# Fitting a helical minibinder to CheW

How does a small protein hold a surface that is greasy in the middle and charged at the rim? That is the problem posed by this site on CheW, a chemotaxis protein from Pseudomonadota. Valines, prolines and methionines form a broad nonpolar patch, with glutamates along one edge.

Target sequence: MTTAIANPSSSIHVRAQLPPSGQSASGQYLTFTLQDEVYGLDILRVREILEYTRPTTVPMMPAFVHGVINLRGNVVPVIDLAQRFGRPATALHARTCIVIIEIEGEEGPLAIGVLVDAVNAVLDMDASQIEPPPSFGTGLRQDFIRGMARTDAGFIILLDVGRVLSVEEMAAMTQSSIAST

Starting binder, 64 residues in three helices: ESEFEKEMRKFVKKYRGKSLSGLQFLMFLLRIFKAEAKSEEERRFLEELYEEAKKEYEKLKKEQ

Here is the predicted structure of the unmutated complex.
Amino acid sequence: MTTAIANPSSSIHVRAQLPPSGQSASGQYLTFTLQDEVYGLDILRVREILEYTRPTTVPMMPAFVHGVINLRGNVVPVIDLAQRFGRPATALHARTCIVIIEIEGEEGPLAIGVLVDAVNAVLDMDASQIEPPPSFGTGLRQDFIRGMARTDAGFIILLDVGRVLSVEEMAAMTQSSIAST
Amino acid sequence: ESEFEKEMRKFVKKYRGKSLSGLQFLMFLLRIFKAEAKSEEERRFLEELYEEAKKEYEKLKKEQ
């Protein structure tokens, strides 16, 4: 079980009904902390949340590819989301989690794990509390942000994970190196 | 065969799944490696591996 990725009793199978695609930014979000900011993911993209276990390191991977895990016989990449955003690597501690999400890949649905500092809660976001993505101020490209959810504690950055984790975007955002084509 | 090619063959062998998701994973990472290739030779080698995985994926997809 220690290397097993899926754990039905991990209690936070936070899946909700799958709404039709193309809905507004309102809906249920899994909120999580990444360094000092709170983000949200559409709960319908979340397959499961795993306690951190050290993934298998794969040689020659870009730094933001933290490793790979075996999820019920399938190999799933684990992305360090902080490094994806150009920040220092996520520090590992007791609350560190891997959130398994599903994105639309070119060859069909694709499971990806994202490494986060802590999972917080599942929140309902009403359209009235969601503002459009800002032009600046988040340090992220505007098209990575589905919206900004206003709460009593501040704003939650609602991510468009399909955009953030697309192969094209991850390849384009790999740090510049001396490599050439 | 270069050290890059040796390591990449070990990677493909270790992670080459017989499932659709395993092949999707392999194709996903090979696209990232291709974007970071240091030379045209490395890029062509990675493209070759990607096309092999894609063929296997399409074949398996039709069988299901």
């Amino acid at each position: 079980m220690t290397t097993a990725i899926a754990n039905p009793s991990s209690s936070i199978h936070v899946r909700a009904q799958l709404p039709p695609s193309g809905q507004s930014a309102s809906g249920q979000y899994l909120t999580f902390t990444l360094q000092d900011e709170v983000y949200g993911l559409d709960i319908l993209r979340v397959r499961e949340i795993l306690e951190y276990t050290r993934p298998t390191t794969v040689p020659m991977m870009p730094a933001f590819v933290h490793g790979v895990i075996n999820l019920r016989g399938n190999v799933v990449p684990v992305i360090d989301l902080a490094q994806r955003f150009g920040r220092p690597a996520t520090a590992l501690h007791a609350r560190t989690c891997i959130v398994i999400i599903e994105i639309e890949g070119e060859e069909g649905p694709l499971a990806i794990g994202v490494l986060v500092d802590a999972v917080n809660a599942v929140l309902d976001m009403d359209a009235s509390q969601i503002e459009p993505p800002p032009s600046f101020g988040t340090g992220l490209r505007q098209d990575f942000i589905r919206g900004m959810a206003r709460t009593d504690a501040g704003f939650i950055i609602l991510l468009d994970v399909g955009r953030v984790l697309s192969v094209e975007e991850m390849a384009a955002m790999t740090q510049s190196s001396i490599a050439s084509t | 065969e270069s050290e890059f090619e040796k390591e990449m063959r070990k990677f493909v062998k270790k992670y080459r799944g017989k499932s659709l998701s395993g092949l999707q994973f392999l194709m996903f990472l090979l696209r990232i490696f291709k974007a970071e290739a240091k030379s045209e030779e490395e890029r062509r080698f990675l493209e070759e591996l990607y096309e092999e995985a894609k063929k296997e994926y399409e074949k398996l997809k039709k069988e299901q």

The binder's second helix lies across the patch. Its first helix reaches the target loop around Met60, and its third runs beside the target loop carrying Glu106 and Glu107.

All structures and outcomes here are computed, and none has been confirmed by experiment. Mutations are always in the binder, and each mutant is built on and compared with the baseline, the best design so far.

## E40A

What is the likely effect of E40A? Likely no real change in binding. Glu40, in the binder's third helix, makes no lasting contact with the target, and neither does alanine. Removing this charge seems to matter little, and the starting design remains the baseline.

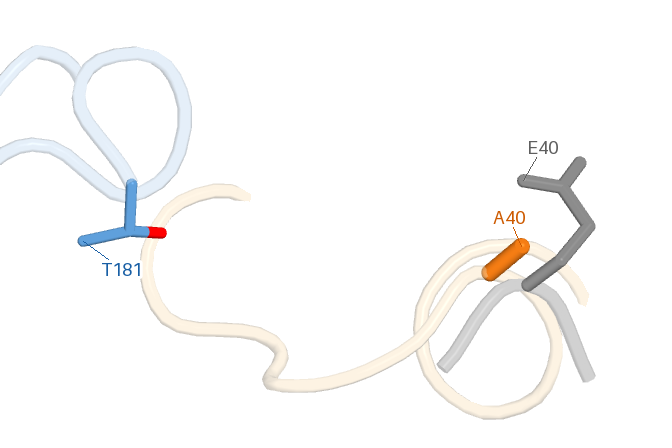
E40A near Thr181, with the old side chain in gray, the new one in orange and the target in blue. Only one of the repeated predictions is pictured each time, with dashes for its possible hydrogen bonds; the text counts only contacts that most of the models share.

## E58R

Does the E58R mutant lose affinity for the target? No, it is predicted to gain affinity. Glu58, in the third helix, places a negative charge beside the target's Glu107. Arginine turns that repulsion into a salt bridge, the probable source of the gain. The binder's Lys54 also comes to rest against Glu107, though a few contacts elsewhere lapse. E58R is carried forward.

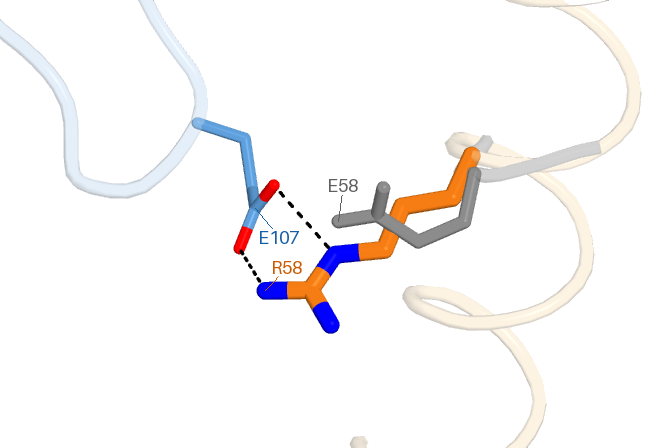
E58R beside the target's Glu107.

## F28M+E36M

Does F28M+E36M strengthen the binder's hold? Yes, the modelled binding is stronger. Both positions are in the second helix. Phe28 meets the target's Pro77, Leu110, Ile112, Val167 and Met170, of which methionine keeps only Pro77 and Val167. At position 36, methionine retains the contact with Thr174 and adds Pro62.

A nonpolar chain plausibly suits that proline better than a carboxylate does, but neither mutation can be credited separately. Both enter the baseline.

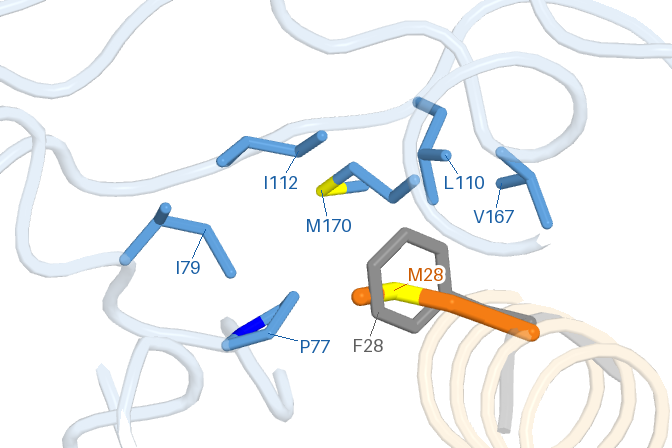
F28M among the target's Pro77, Ile79, Leu110, Ile112, Val167 and Met170.

## Q24M

Does Q24M raise, lower or preserve binding? It lowers the predicted binding. Gln24, in the second helix, leans on the target's Leu110 and hydrogen-bonds to the backbone of Pro109. Methionine keeps the Leu110 contact but has no amide to make the bond, and the binder's Lys54 slips away from Glu107. The missing polar anchor may be part of the cost. Gln24 stays.

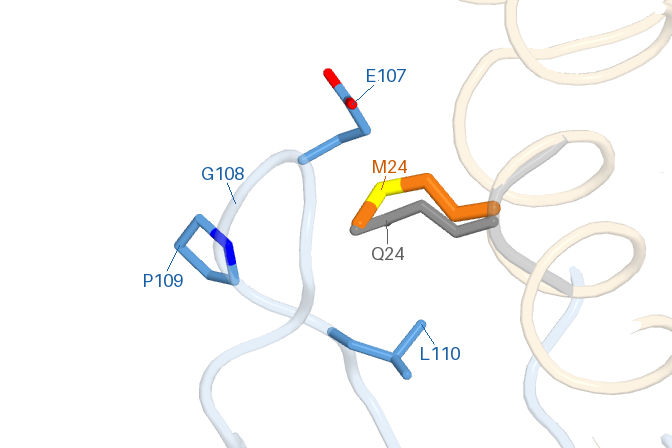
Q24M by the target's Glu107, Gly108, Pro109 and Leu110.

## I32V

Is binding enhanced by I32V? No, it is expected to diminish. Ile32, in the second helix, sits against the target's Met61 and Pro62. Valine, one carbon smaller, loses both and only grazes Val167, Ala171 and Thr174. The binder's Lys54 and Lys61 also let go of Glu107. This spot appears to need a close fit, and isoleucine is retained.

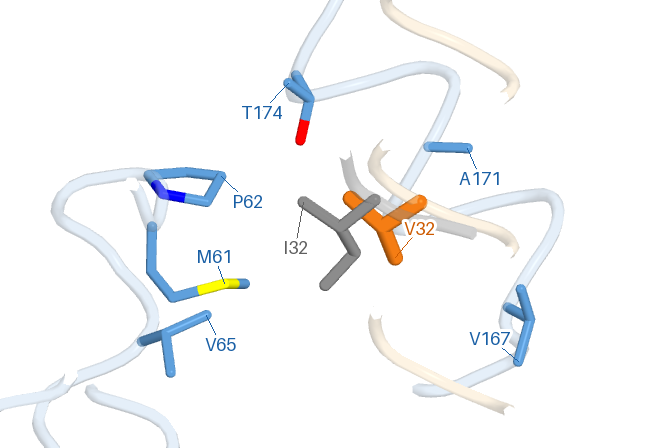
I32V among the target's Met61, Pro62, Val167, Ala171 and Thr174.

## I32H+R58H

Is I32H+R58H predicted to improve on the baseline? No, it is a large step backward. The complex cannot be modelled reliably, so the new contacts are unknown. Histidine puts a polar ring where Ile32 meets the target's Met61 and Pro62. Being mostly uncharged at neutral pH, it is also a poor substitute for Arg58 beside Glu107. Either change could be responsible, and neither is kept.

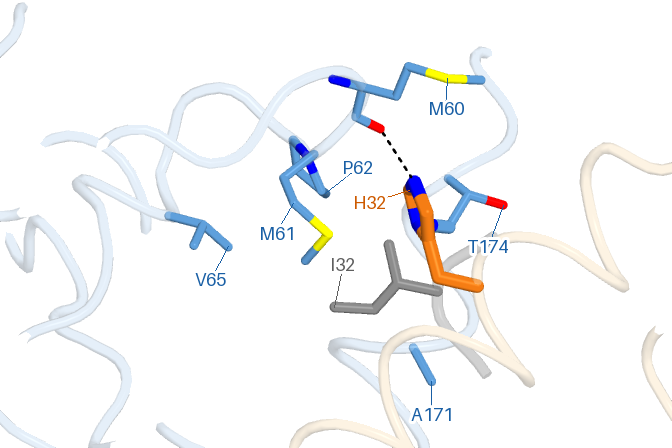
I32H near the target's Met60, Met61, Pro62 and Val65.

## R31Q+R58F

What is the likely effect of R31Q+R58F? Likely a loss in binding. In the second helix, Gln31 trades arginine's salt bridge with the target's Glu106 for a hydrogen bond and gives up Val167. Phe58 lies against Glu107 but cannot pair with its charge. The binder's Ser21, Lys54 and Lys61 lose contacts too.

Removing positive charge from an acidic edge is a reasonable explanation, though this mutant cannot say which arginine matters more. The baseline stands.

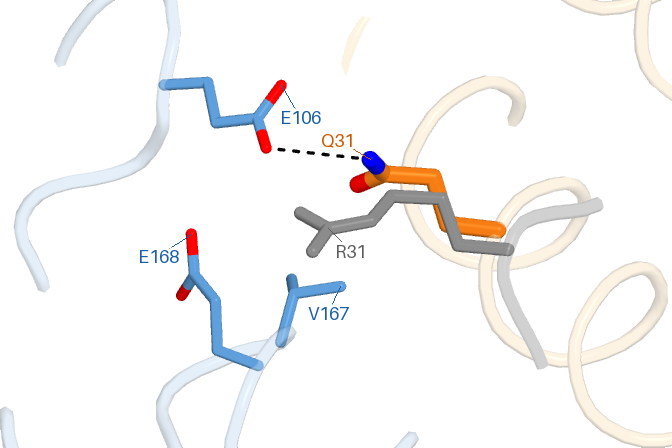
R31Q with the target's Glu106, Val167 and Glu168.

## F25L

Does the F25L mutant lose affinity? No, its computed affinity rises. In the second helix, phenylalanine and leucine both touch the target's strand residues Val68, Val75 and Pro77, so the contacts alone do not explain the gain. Perhaps the smaller, branched side chain settles more easily on this surface. F25L joins the baseline.

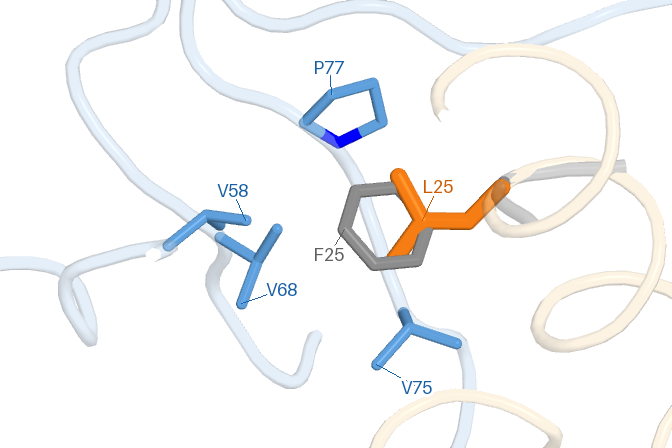
F25L facing the target's Val58, Val68, Val75 and Pro77.

## F4R+F11M

Does F4R+F11M strengthen the binder's hold? Yes, binding is predicted to strengthen. Both mutations are in the first helix. Phe4 has no persistent target contact in this baseline, whereas Arg4 reaches the target's Met60. Phe11 rests on Val58 and Met60, while Met11 merely brushes Val58.

With contact gained at one position and lost at the other, the source of the improvement is unclear. Both mutations are carried forward.

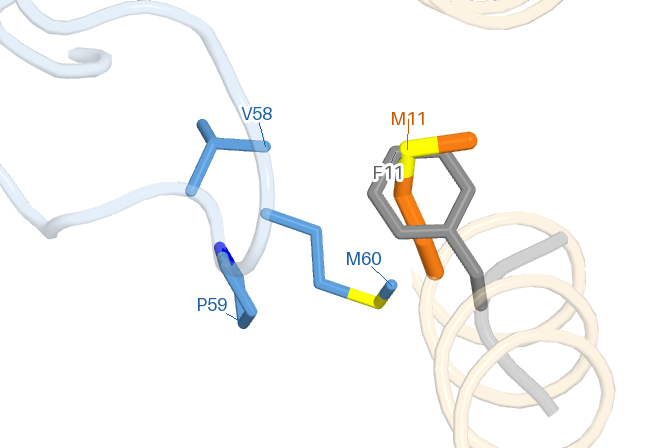
F11M beside the target's Val58, Pro59 and Met60.

## Y50F+R58A

Does Y50F+R58A raise, lower or preserve binding? It lowers binding in the prediction. Tyr50, in the third helix, hydrogen-bonds to the target's Glu106; phenylalanine lacks the hydroxyl and only skims Glu107. Ala58 forfeits the salt bridge with Glu107 and makes no lasting contact in its place. Both changes strip polar partners from the acidic loop, which probably explains the loss, though their shares are unknown. Neither is adopted.

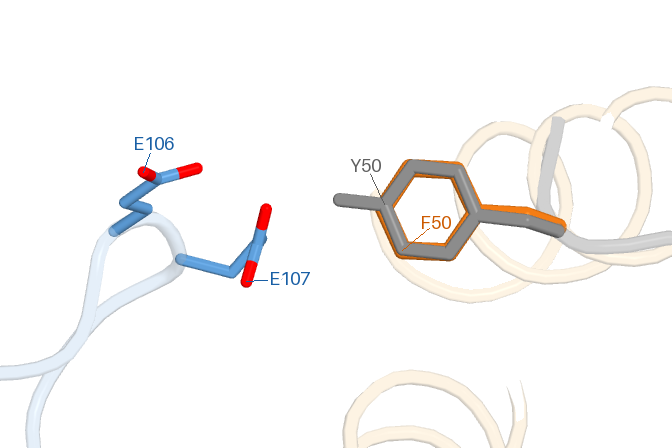
Y50F near the target's Glu106 and Glu107.

## Y15L

Is binding enhanced by Y15L? No, it is predicted to fall sharply. Tyr15, in the first helix, only lightly touches the target's Val58 and Val68, and leucine loses even that. Elsewhere, the binder's Met36 leaves Ile178 and Lys61 leaves Glu107, while Met8 finds Met60.

These modest shifts hardly account for so large a drop. The ring may help position the binder's helices, but that is conjecture. Tyr15 stays.

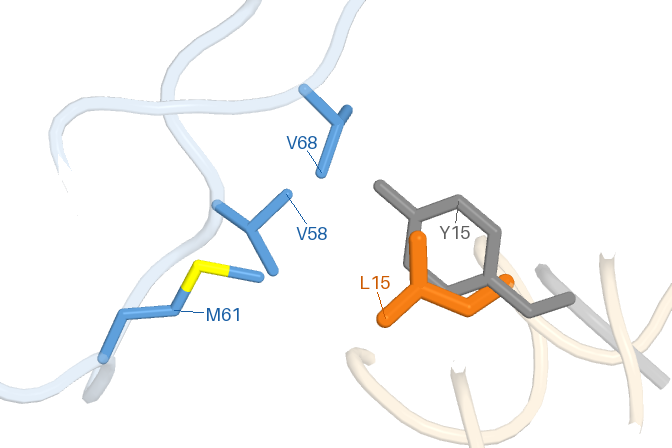
Y15L near the target's Val58, Met61 and Val68.

## R4F+M28F

Is R4F+M28F predicted to improve on the baseline? Yes, it is an improvement. Both mutations restore starting residues. Position 4 touches the target's Met60 either way. Phe28 keeps methionine's contacts with Pro77 and Val167 and extends to Ile79 and Met170. The binder's Arg31 also gains a salt bridge with Glu168, and Phe33 reaches Val58.

Fuller coverage of the nonpolar patch is an attractive explanation, although position 28 is not tested alone. Evidently a mutation can belong to a winning pair without being the best choice at its position. This mutant becomes the baseline.

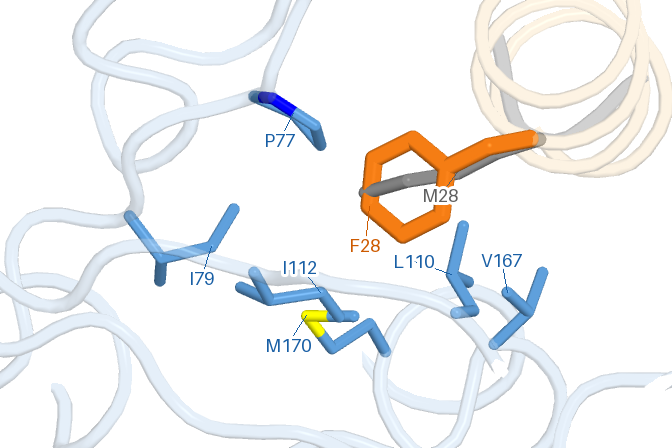
M28F among the target's Pro77, Ile79, Leu110, Ile112, Val167 and Met170.

## R31Q

What is the likely effect of R31Q alone? Likely no real change in binding. Glutamine gives up the salt bridges with the target's Glu106 and Glu168 but stays against Val167. Those bridges seem to add little, perhaps because water competes for the charges. This points toward R58F as the costlier part of R31Q+R58F, though the baseline has changed since then. Arg31 remains.

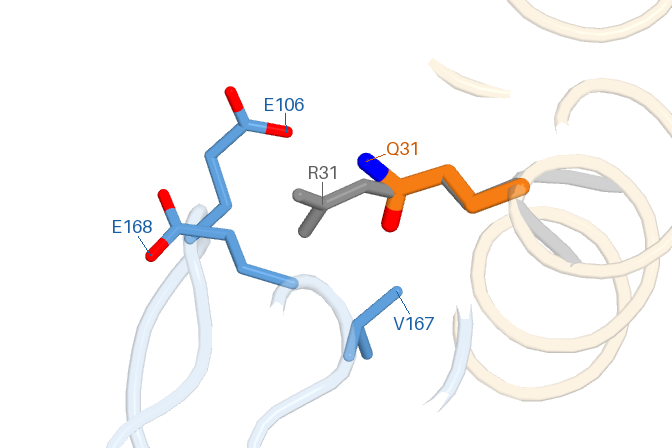
R31Q on its own, with the target's Glu106, Val167 and Glu168.

## F4R+Q24R

Does the F4R+Q24R mutant lose affinity? Yes, a loss is predicted. Arg4 touches the target's Met60 as phenylalanine does. Arg24 keeps glutamine's contacts with Pro109 and Leu110, and adds Glu107 and a hydrogen bond to the Gly108 backbone.

However, the binder's Tyr57 loses its bond to the Glu107 backbone, Arg31 loses Glu168, and Phe33 loses Val58. The longer Arg24 may disturb its neighbors, but F4R could contribute too. The baseline is unchanged.

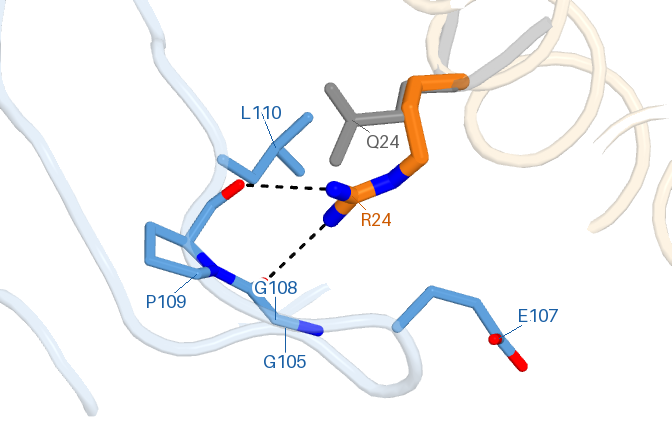
Q24R along the target's Glu107, Gly108, Pro109 and Leu110.

## Q24R+L29F

Does Q24R+L29F strengthen the binder's hold? No, the modelled binding gets weaker. Arg24 makes the same added loop contacts as before. In the second helix, Phe29 keeps leucine's partners on the target, Val58 and Met61, and adds Val65, Val68 and Pro77. Meanwhile, the binder's Phe28 shifts from Ile79 to Leu110, Arg31 loses its bridge to Glu106, and Phe33 leaves Val58.

The larger side chains may gain contacts at their neighbors' expense. Q24R is common to both of these weaker mutants, which makes it suspect without isolating it. Neither mutation is kept.

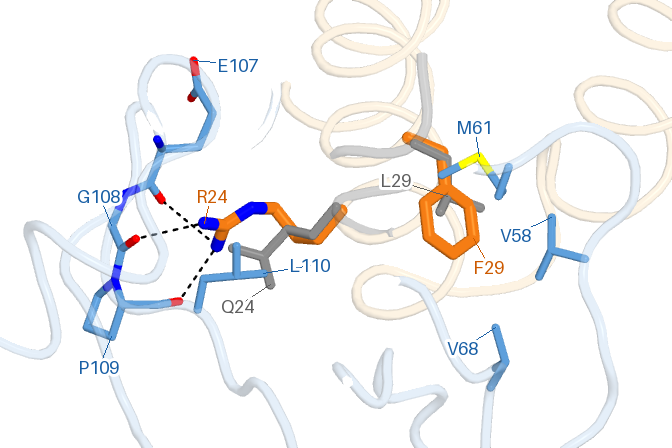
Q24R+L29F with the target's Val58, Met61, Val68 and the Glu107 to Leu110 stretch.

## K54R

Does K54R raise, lower or preserve binding? It preserves the predicted binding. Lys54, in the third helix, already lies against the target's Glu107, and arginine adds a salt bridge there. Since the binder's Arg58 already pairs with that glutamate, another partner may have little to offer. Lys54 stays.

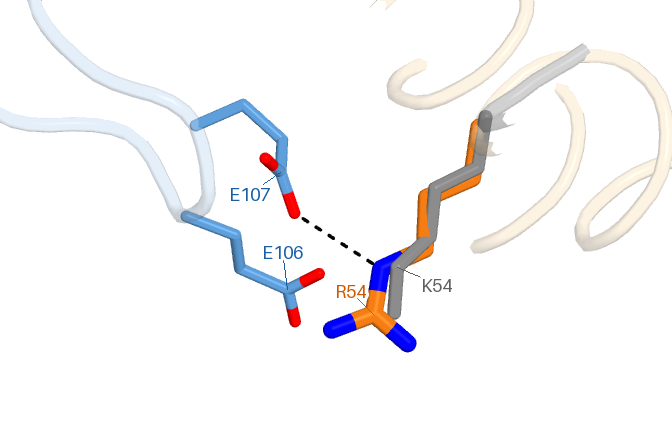
K54R beside the target's Glu106 and Glu107.

## The best design

The best design is the baseline reached with R4F+M28F. It differs from the start by F11M+F25L+E36M+E58R and is predicted to bind far better, with a confidently modelled interface.

Final sequence: ESEFEKEMRKMVKKYRGKSLSGLQLLMFLLRIFKAMAKSEEERRFLEELYEEAKKEYRKLKKEQ

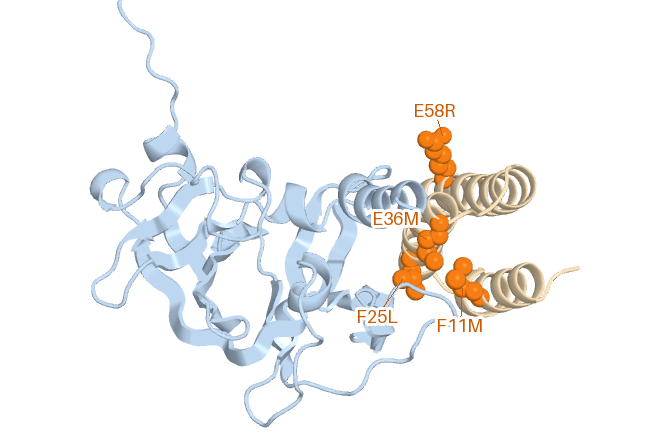
The final complex, with the target in pale blue, the binder in pale orange and the side chains that differ from the start as orange spheres.

## What CheW wants from a binder

The predictions favor a closely fitted nonpolar face on the second helix. Leu25 covers the target's Val68, Val75 and Pro77, and Ile32 fits against Met61 and Pro62. The best design also has Phe28 reaching Ile79 and Met170, and Met36 on Pro62 and Thr174, though neither is tested alone. In the first helix, Tyr15 is strongly preferred to leucine despite its light contact.

At the rim, the predictions favor specific polar partners. Arginine at binder position 58, opposite the target's Glu107, has the clearest support. Gln24 bonds to the Pro109 backbone and Tyr50 to Glu106. Position 31 accepts arginine or glutamine, position 54 lysine or arginine, and position 40 glutamate or alanine.

The predictions argue against a negative charge at position 58, a smaller side chain at 32 and methionine at 24. Pairs that remove Arg58 or introduce Arg24 also fare worse. Extra contacts are not enough in themselves: on this surface, fit and well-placed charge appear to matter more.